The target is a DUF4362 domain-containing protein from Desulfitobacteriaceae: MSLTACSALFPYYSSNKAIENGDVVVSGSKIYNIDKLDKFIDSINRGEKTKVQIDKYNIKNNPAMYIIEFDGKLLSYSFARPSDDDSKDILAGVNPEIEKASREENEDGINYYLTDNRGVKTCIFTVPK

The starting binder is a nanobody: QVQLVESGGGLVQSGDSLRLSCTASGRTSGFFLMGWYRQAPGKRRELVADIYLSGIANYADSVKGRFTISRDNTKDTVYLQMNSLKPEDTAVYYCNALSLRLVEFYWGKGTQVTVSS

A model of the two together, with the target as the first chain:
């Protein structure tokens, strides 16, 4: 019928569905399922295969999404922004072996780190104060 | 607000070199990944090179051996040394940066590189 109805048929991954699926969801100032990131950290420290998906919703409720996958030794990163098809980046590259994961609180908030076998410490997520 | 500012583009002849730089301004705290993409008229934007916070770099096949990416993490700056330039390298070059901690992907406004034969 209407062409406006056709535009409403684009696939949409709502924040409610993301929360139900167990993704870590950032929506406004709220963060849901942060326990999934804590579990991801624990699995890395045990050397166990694991992954986590983190979805950040803006005012338009159109998420930026990234997945971190650990195969027991190396990490794979995928980052996508649905508003720009060219920004569906596969961040699969040669990464140093991960030695540990940690969480630390500072004046910015609670920070989640991955530390590689060269001692390089990467902050993968911040829960702000 | 984070802004990426590119410099170093221009018009050069085949075989020449150029060095691009891109500095992040605003509240920054080290980007997981910084890099360069390019877009020629009528073509899709393509990755040229990127470099992780760790210093590990990746290159498109078309630029391997000619281009070198590097970064200065104390200045949140990424560089692209482009040697042995070819007319096929003509494009707008865009800086990008990824902050995992904020779940944000940033783009610069681009700098034109034109290589005449």
């Amino acid at each position: 019928m209407s062409l406006t109805a056709c535009s409403a048929l684009f696939p949409y991954y709502s924040s409610n569905k993301a929360i139900e699926n167990g993704d870590v969801v950032v929506s406004g100032s709220k963060i849901y399922n942060i326990d999934k990131l804590d579990k991801f950290i624990d699995s890395i420290n045990r050397g166990e295969k694991t992954k986590v998906q983190i979805d950040k919703y803006n005012i338009k409720n159109n998420p930026a999404m990234y997945i971190i996958e650990f195969d027991g030794k190396l990490l794979s990163y995928s980052f996508a922004r649905p508003s720009d098809d060219d920004s569906k980046d596969i961040l699969a590259g040669v990464n140093p072996e991960i030695e540990k994961a940690s969480r630390e609180e500072n004046e910015d908030g609670i920070n989640y780190y991955l530390t590689d076998n060269r001692g390089v410490k990467t902050c993968i997520f911040t829960v702000p104060k | 607000q984070v802004q990426l500012v590119e410099s170093g583009g221009g018009l050069v002849q085949s075989g020449d070199s150029l060095r691009l730089s891109c500095t992040a301004s605003g509240r920054t705290s080290g980007f997981f990944l910084m890099g360069w993409y390019r877009q020629a008229p009528g073509k899709r934007r393509e990755l040229v090179a990127d470099i992780y916070l760790s210093g590990i770099a990746n290159y498109a096949d078309s630029v391997k051996g000619r281009f070198t990416i590097s970064r200065d993490n104390t200045k949140d700056t990424v560089y692209l040394q482009m040697n042995s330039l070819k007319p096929e390298d003509t494009a707008v070059y865009y800086c990008n940066a990824l902050s995992l901690r904020l779940v944000e992907f940033y783009w610069g406004k681009g700098t034109q590189v034109t290589v005449s034969s």

The site spans target strands bearing the aromatic residues Y66, Y77 and F79, together with neighboring loops. The binder's CDR3 lies over Y66 and F79 and makes polar contacts with target K56 and R81. CDR1 meets target Y77, and CDR2 reaches target loop residues P96 and R118.

All structures and binding effects here are computed, and none is measured. Each variant is built from and compared with the baseline, the best design so far.

## Variant 1: F32L+L100F

Binder F32, in CDR1, rests against target Y77 and T122, while L100, in CDR3, touches target Y66 and I124. With both substituted, the nanobody is predicted to bind much more weakly, so the starting design remains the baseline. No reliable pose emerges, leaving no contacts to explain the loss.

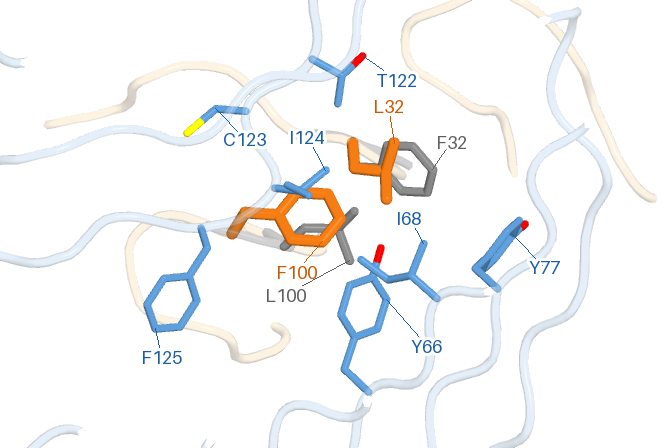
L100F and F32L are shown near target Y66, Y77, T122 and I124, with old side chains gray, new ones orange and target residues blue. In every panel, a dashed line is a polar contact in that particular model; the text counts only contacts that most of the models share.

## Variant 2: S54M+L98I

In CDR2, S54 touches target V120 and makes a backbone hydrogen bond to R118. In CDR3, L98 contacts target F79. Predicted affinity decreases sharply, and neither substitution is kept. The binder cannot be placed with confidence, so crowding by the longer methionine is only a possibility.

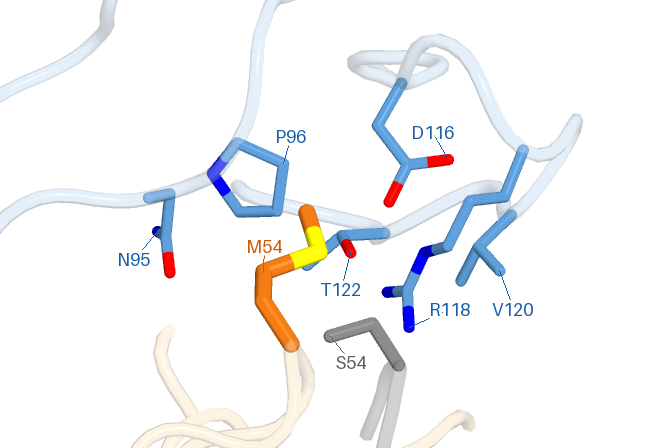
S54M is shown beside target P96, R118 and V120.

## Variant 3: L53R+L102F

L53 of CDR2 only grazes target K121 and T122, and L102 of CDR3 hydrogen-bonds through its backbone to target K56. This variant is predicted to bind more tightly and becomes the baseline.

R53 lies against target V120 and T122 and hydrogen-bonds to the K121 backbone, while F102 preserves the bond to K56. Binder R101 also gains a salt bridge to target D108. Arginine, with a long stem for packing and a polar tip, seems the likelier contributor, although it is not tested alone.

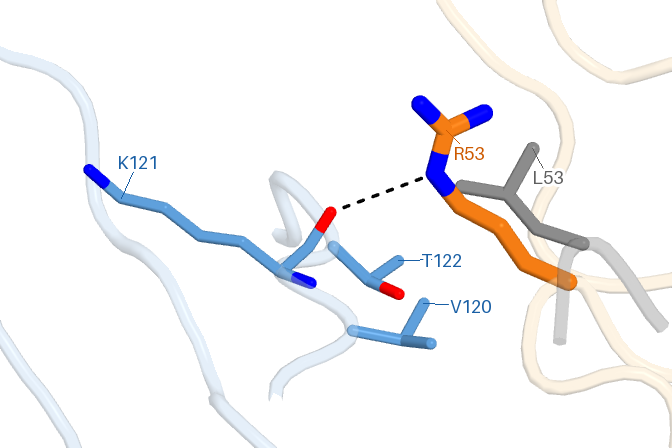
L53R is shown with target V120, K121 and T122.

## Variant 4: Y52F+R101Q+F105L

Y52 of CDR2 contacts target Y77, V94 and N95 and hydrogen-bonds to the V94 backbone. In CDR3, R101 pairs with target D108, touches C123 and hydrogen-bonds to T126, while F105 meets target F79, R81 and L91. Predicted affinity increases greatly, and all three substitutions enter the baseline.

F52 loses the hydrogen bond but adds target P96. Q101 gives up the salt bridge and keeps its other contacts. L105 fits against target F79, D89 and L91, retaining a backbone bond to R81. Better fit may outweigh the lost polar interactions, though the credit cannot be divided.

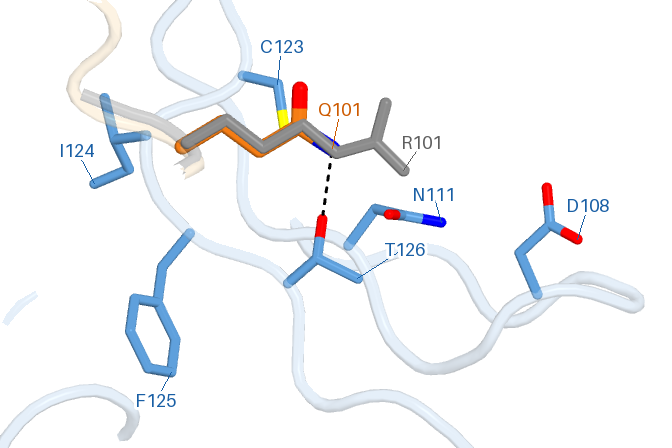
R101Q is shown among target D108, C123 and T126.

## Variant 5: L33F+F52V+I56A

L33 of CDR1 touches target Y77. In CDR2, F52 spans target Y77 and the V94 to P96 loop, and I56 meets target P96 and R118. The triple substitution is predicted to bind far more weakly and is discarded.

F33 contacts target L91 instead of Y77, V52 keeps only Y77, and A56 has no lasting partner. Shortening two CDR2 side chains probably removes useful packing against the target loops.

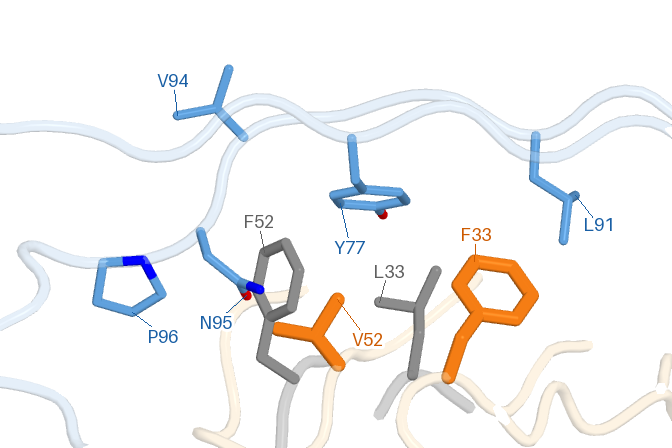
F52V and L33F are shown with target Y77, L91, V94 and P96.

## Variant 6: L98V+L105W

These CDR3 leucines share target F79, with L98 also reaching target Y77 and L105 reaching D89 and L91. A large decrease in predicted affinity leaves the baseline unchanged.

V98 loses Y77. W105 spreads onto target A64, Y66 and A80, but binder R53 loses its hydrogen bond to target K121. The bulky indole may gain local contacts at the expense of fit elsewhere.

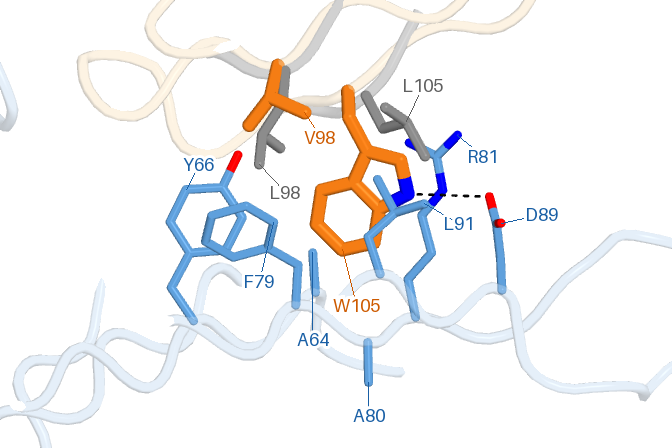
L105W and L98V are shown near target A64, Y66, F79 and R81.

## Variant 7: S54D+L98F

Binder S54 supplies the backbone bond to target R118, and L98 bridges target Y77 and F79. Binding is predicted to be much weaker, and the pair is dropped.

The binder shifts: D54 loses the bond and merely brushes target V94, while F98 exchanges target Y77 for Y66. Binder F52 also leaves Y77. Either larger side chain could be displacing the loops.

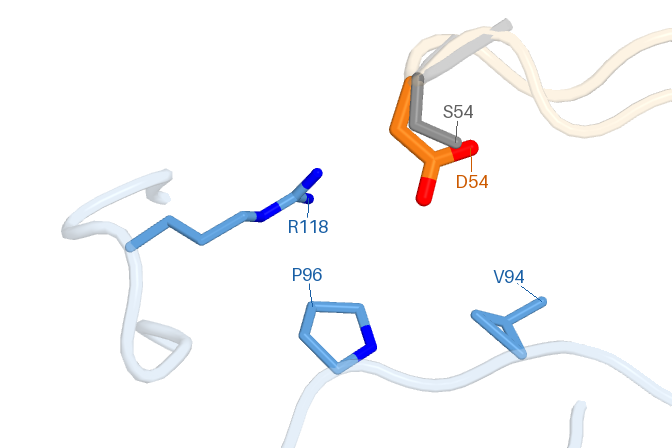
S54D is shown near target V94, P96 and R118, with the old binder superimposed on the new pose.

## Variant 8: L33K+G55H

Binder L33 leans on target Y77, whereas G55 of CDR2 scarcely reaches target R118. Predicted affinity is essentially unchanged, so the baseline stands.

K33 still packs against Y77 and adds hydrogen bonds to it and to the target A92 backbone. H55 makes no steady contact. The new bonds may only repay the cost of taking lysine's charge out of water.

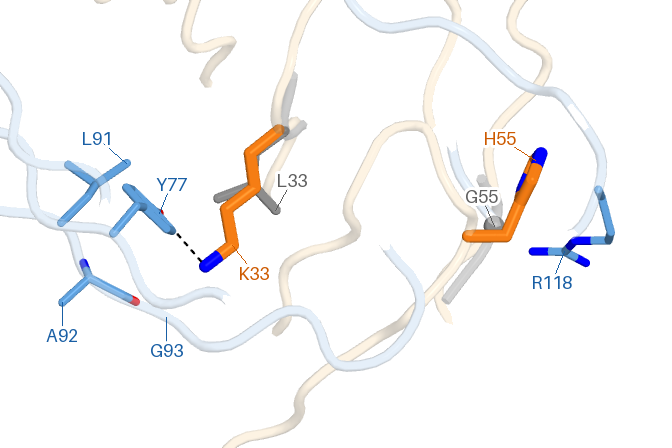
L33K and G55H are shown with target Y77, A92 and R118.

## Variant 9: F32N+L100M

The ring of binder F32 touches target Y77, N95 and T122, and L100 sits against target Y66 and I124. Predicted affinity falls steeply, and both original residues stay.

N32 keeps T122 and hydrogen-bonds to the target C123 backbone but loses Y77 and N95. M100 adds Y77, while binder R53 loses its bond to target K121. A small polar amide is probably a poor replacement for aromatic packing here.

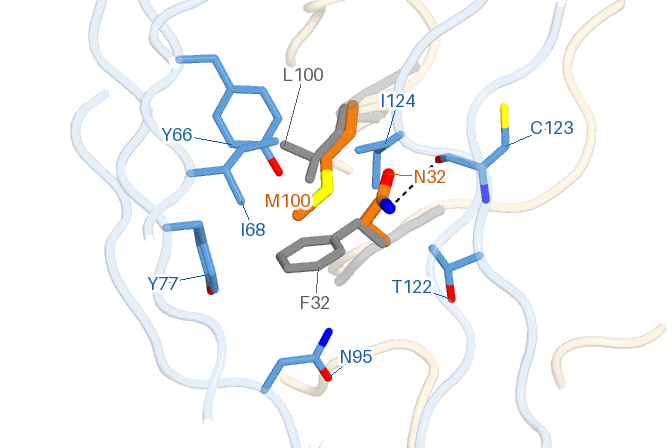
L100M and F32N are shown among target Y66, Y77, T122, C123 and I124.

## Variant 10: L33M+Q101S

Binder L33 contacts target Y77, while Q101 packs against target C123 and T126 and hydrogen-bonds to the latter. The variant is predicted to bind much more weakly and is set aside.

M33 keeps Y77 and adds target V94, but S101 touches only target F125. Serine appears too short to make the T126 bond that both arginine and glutamine provide.

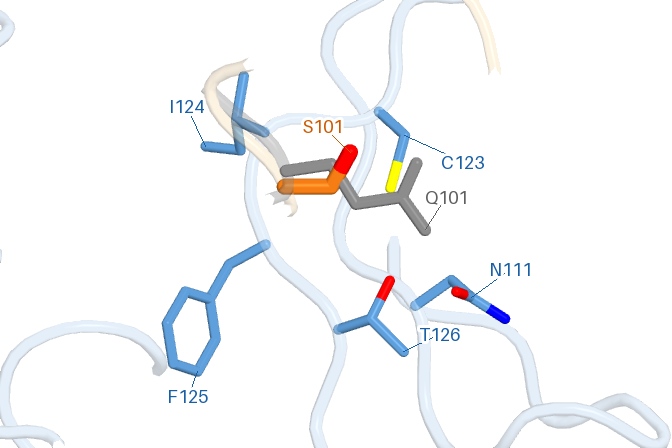
Q101S is shown beside target C123, F125 and T126.

## Variant 11: F52A+L105P

Binder F52 covers target Y77 and V94 to P96. L105 touches target F79, D89 and L91 and makes a backbone bond to R81. Predicted affinity decreases greatly, and the baseline holds.

In a shifted pose, A52 retains only V94 and P105 only F79. Proline has no backbone NH, which may explain the missing R81 bond, and alanine offers little surface in place of a ring.

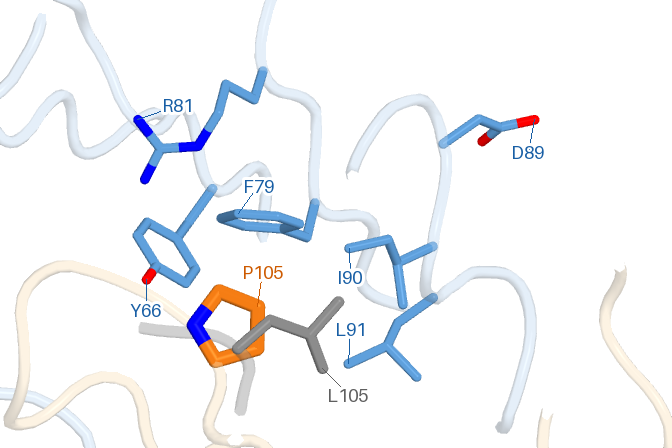
L105P is shown with target F79, R81, D89 and L91.

## Variant 12: S54P+V103D

Binder S54 bonds to target R118, and V103 of CDR3 nestles against target K56, A64 and Y66. Far weaker binding is predicted, so neither substitution is carried forward.

There is no dependable pose to inspect. Proline may distort CDR2, and burying aspartate where valine packs could be costly despite the nearby lysine.

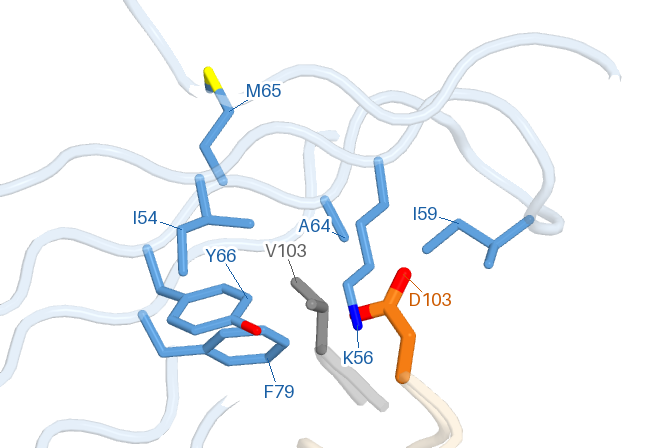
V103D is shown near target K56, A64 and Y66.

## Variant 13: S54G+I56Y

Both CDR2 residues meet target R118, S54 through its backbone and I56 through packing that extends to target P96. Predicted affinity increases, making this the new baseline.

G54 preserves the backbone bond. Y56 keeps both partners, adds target D116 and hydrogen-bonds to N117. Framework residues Y37 and L47 gain contact with target D89, although binder F52 loses target V94 and N95. Tyrosine's ring and hydroxyl plausibly suit this polar loop edge, and glycine may give CDR2 room to settle.

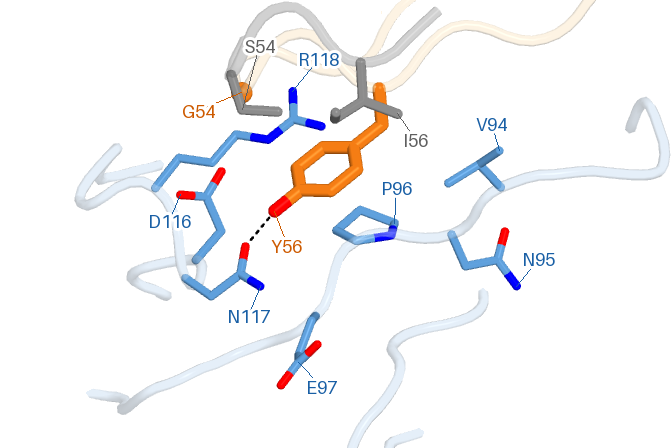
I56Y and S54G are shown with target P96, D116, N117 and R118.

## Variant 14: F32L+F52I

Both binder phenylalanines touch target Y77, with F32 also on target L75 and T122 and F52 on P96. The variant is predicted to bind more weakly, and the rings are retained.

L32 loses L75, I52 trades P96 for target N95, and binder Y37 and L47 release target D89. Both replacements still reach Y77, suggesting that aliphatic side chains reproduce only part of the aromatic fit.

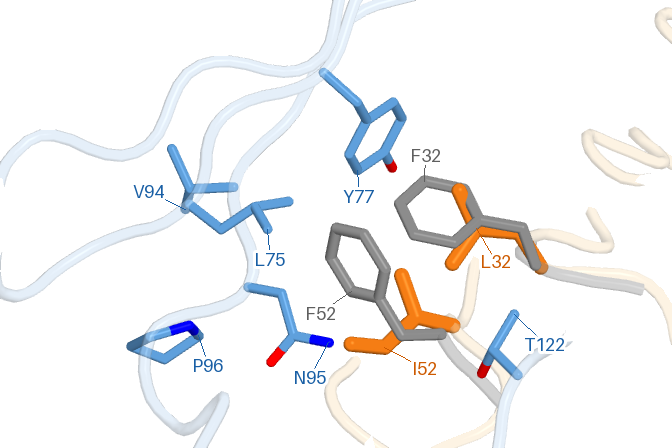
F52I and F32L are shown among target L75, Y77, N95, P96 and T122.

## Variant 15: G54I+L105Y

Binder G54 and L105 make backbone bonds to target R118 and R81, respectively, and L105 also touches target F79 and K88. A steep drop in predicted affinity rules out the pair.

I54 keeps its bond and adds target V94, P96 and V120, while Y105 moves to target A80 and P82. The pose changes, and CDR1 loses contacts with target L75, Y77 and T122. Extra bulk seems to unseat the binder.

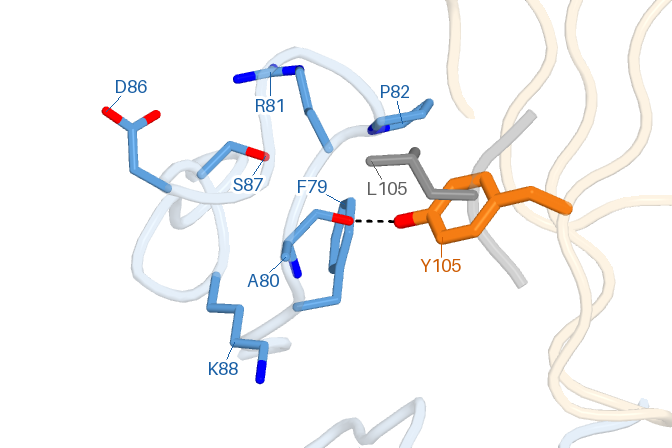
L105Y is shown beside target F79, A80, R81 and P82.

## Variant 16: F52Y+L98Y

Binder F52 lies against target Y77 and P96, and L98 against target Y77 and F79. With two tyrosines, the nanobody is predicted to bind much more weakly, and the baseline is kept.

Y52 gains a hydrogen bond to target D116, but neither tyrosine touches Y77, and framework contacts with target D89 and I90 are lost. The new bond apparently cannot compensate.

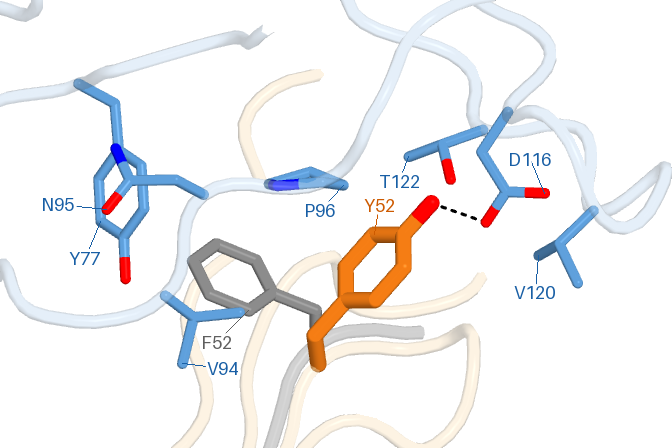
F52Y is shown with target Y77, V94, P96 and D116.

## What the target favors

The best design is variant 13, which carries Y52F+L53R+S54G+I56Y+R101Q+L102F+F105L and is predicted to bind much more tightly than the start: QVQLVESGGGLVQSGDSLRLSCTASGRTSGFFLMGWYRQAPGKRRELVADIFRGGYANYADSVKGRFTISRDNTKDTVYLQMNSLKPEDTAVYYCNALSLQFVELYWGKGTQVTVSS

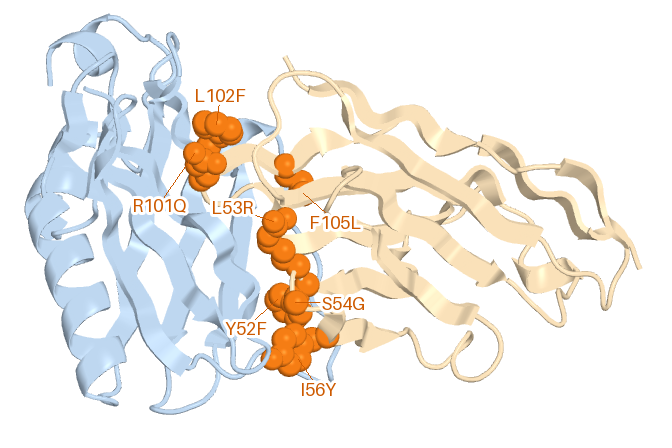
The final complex is shown with the target pale blue, the binder pale orange and side chains that differ from the start as orange spheres.

Because substitutions always come in groups, preferences at single positions are inferences. The predictions favor a closely fitted hydrophobic cover over target Y66, Y77 and F79, with phenylalanine at binder positions 32 and 52, leucine at 98, 100 and 105, and valine at 103. Binder position 33 appears to accept either leucine or lysine.

Around this core, they favor polar side chains with reach: binder R53 to the target K121 backbone, Y56 to target N117 and Q101 to target T126. Binder position 54 is best kept small, with its backbone bonded to target R118. Binder E104 forms salt bridges with target K56 and R81, D50 pairs with target K88, and framework Y37 and L47 meet the target loop around D89, although none of these binder residues is varied.

The predictions disfavor removing the rings at binder positions 32 and 52, enlarging 54, placing aromatics at 98 or 105, shortening 101 to serine, charging 103, or introducing proline where the backbone bonds to the target. New contacts tend to raise predicted affinity only when the packing over the target's aromatic strands is preserved.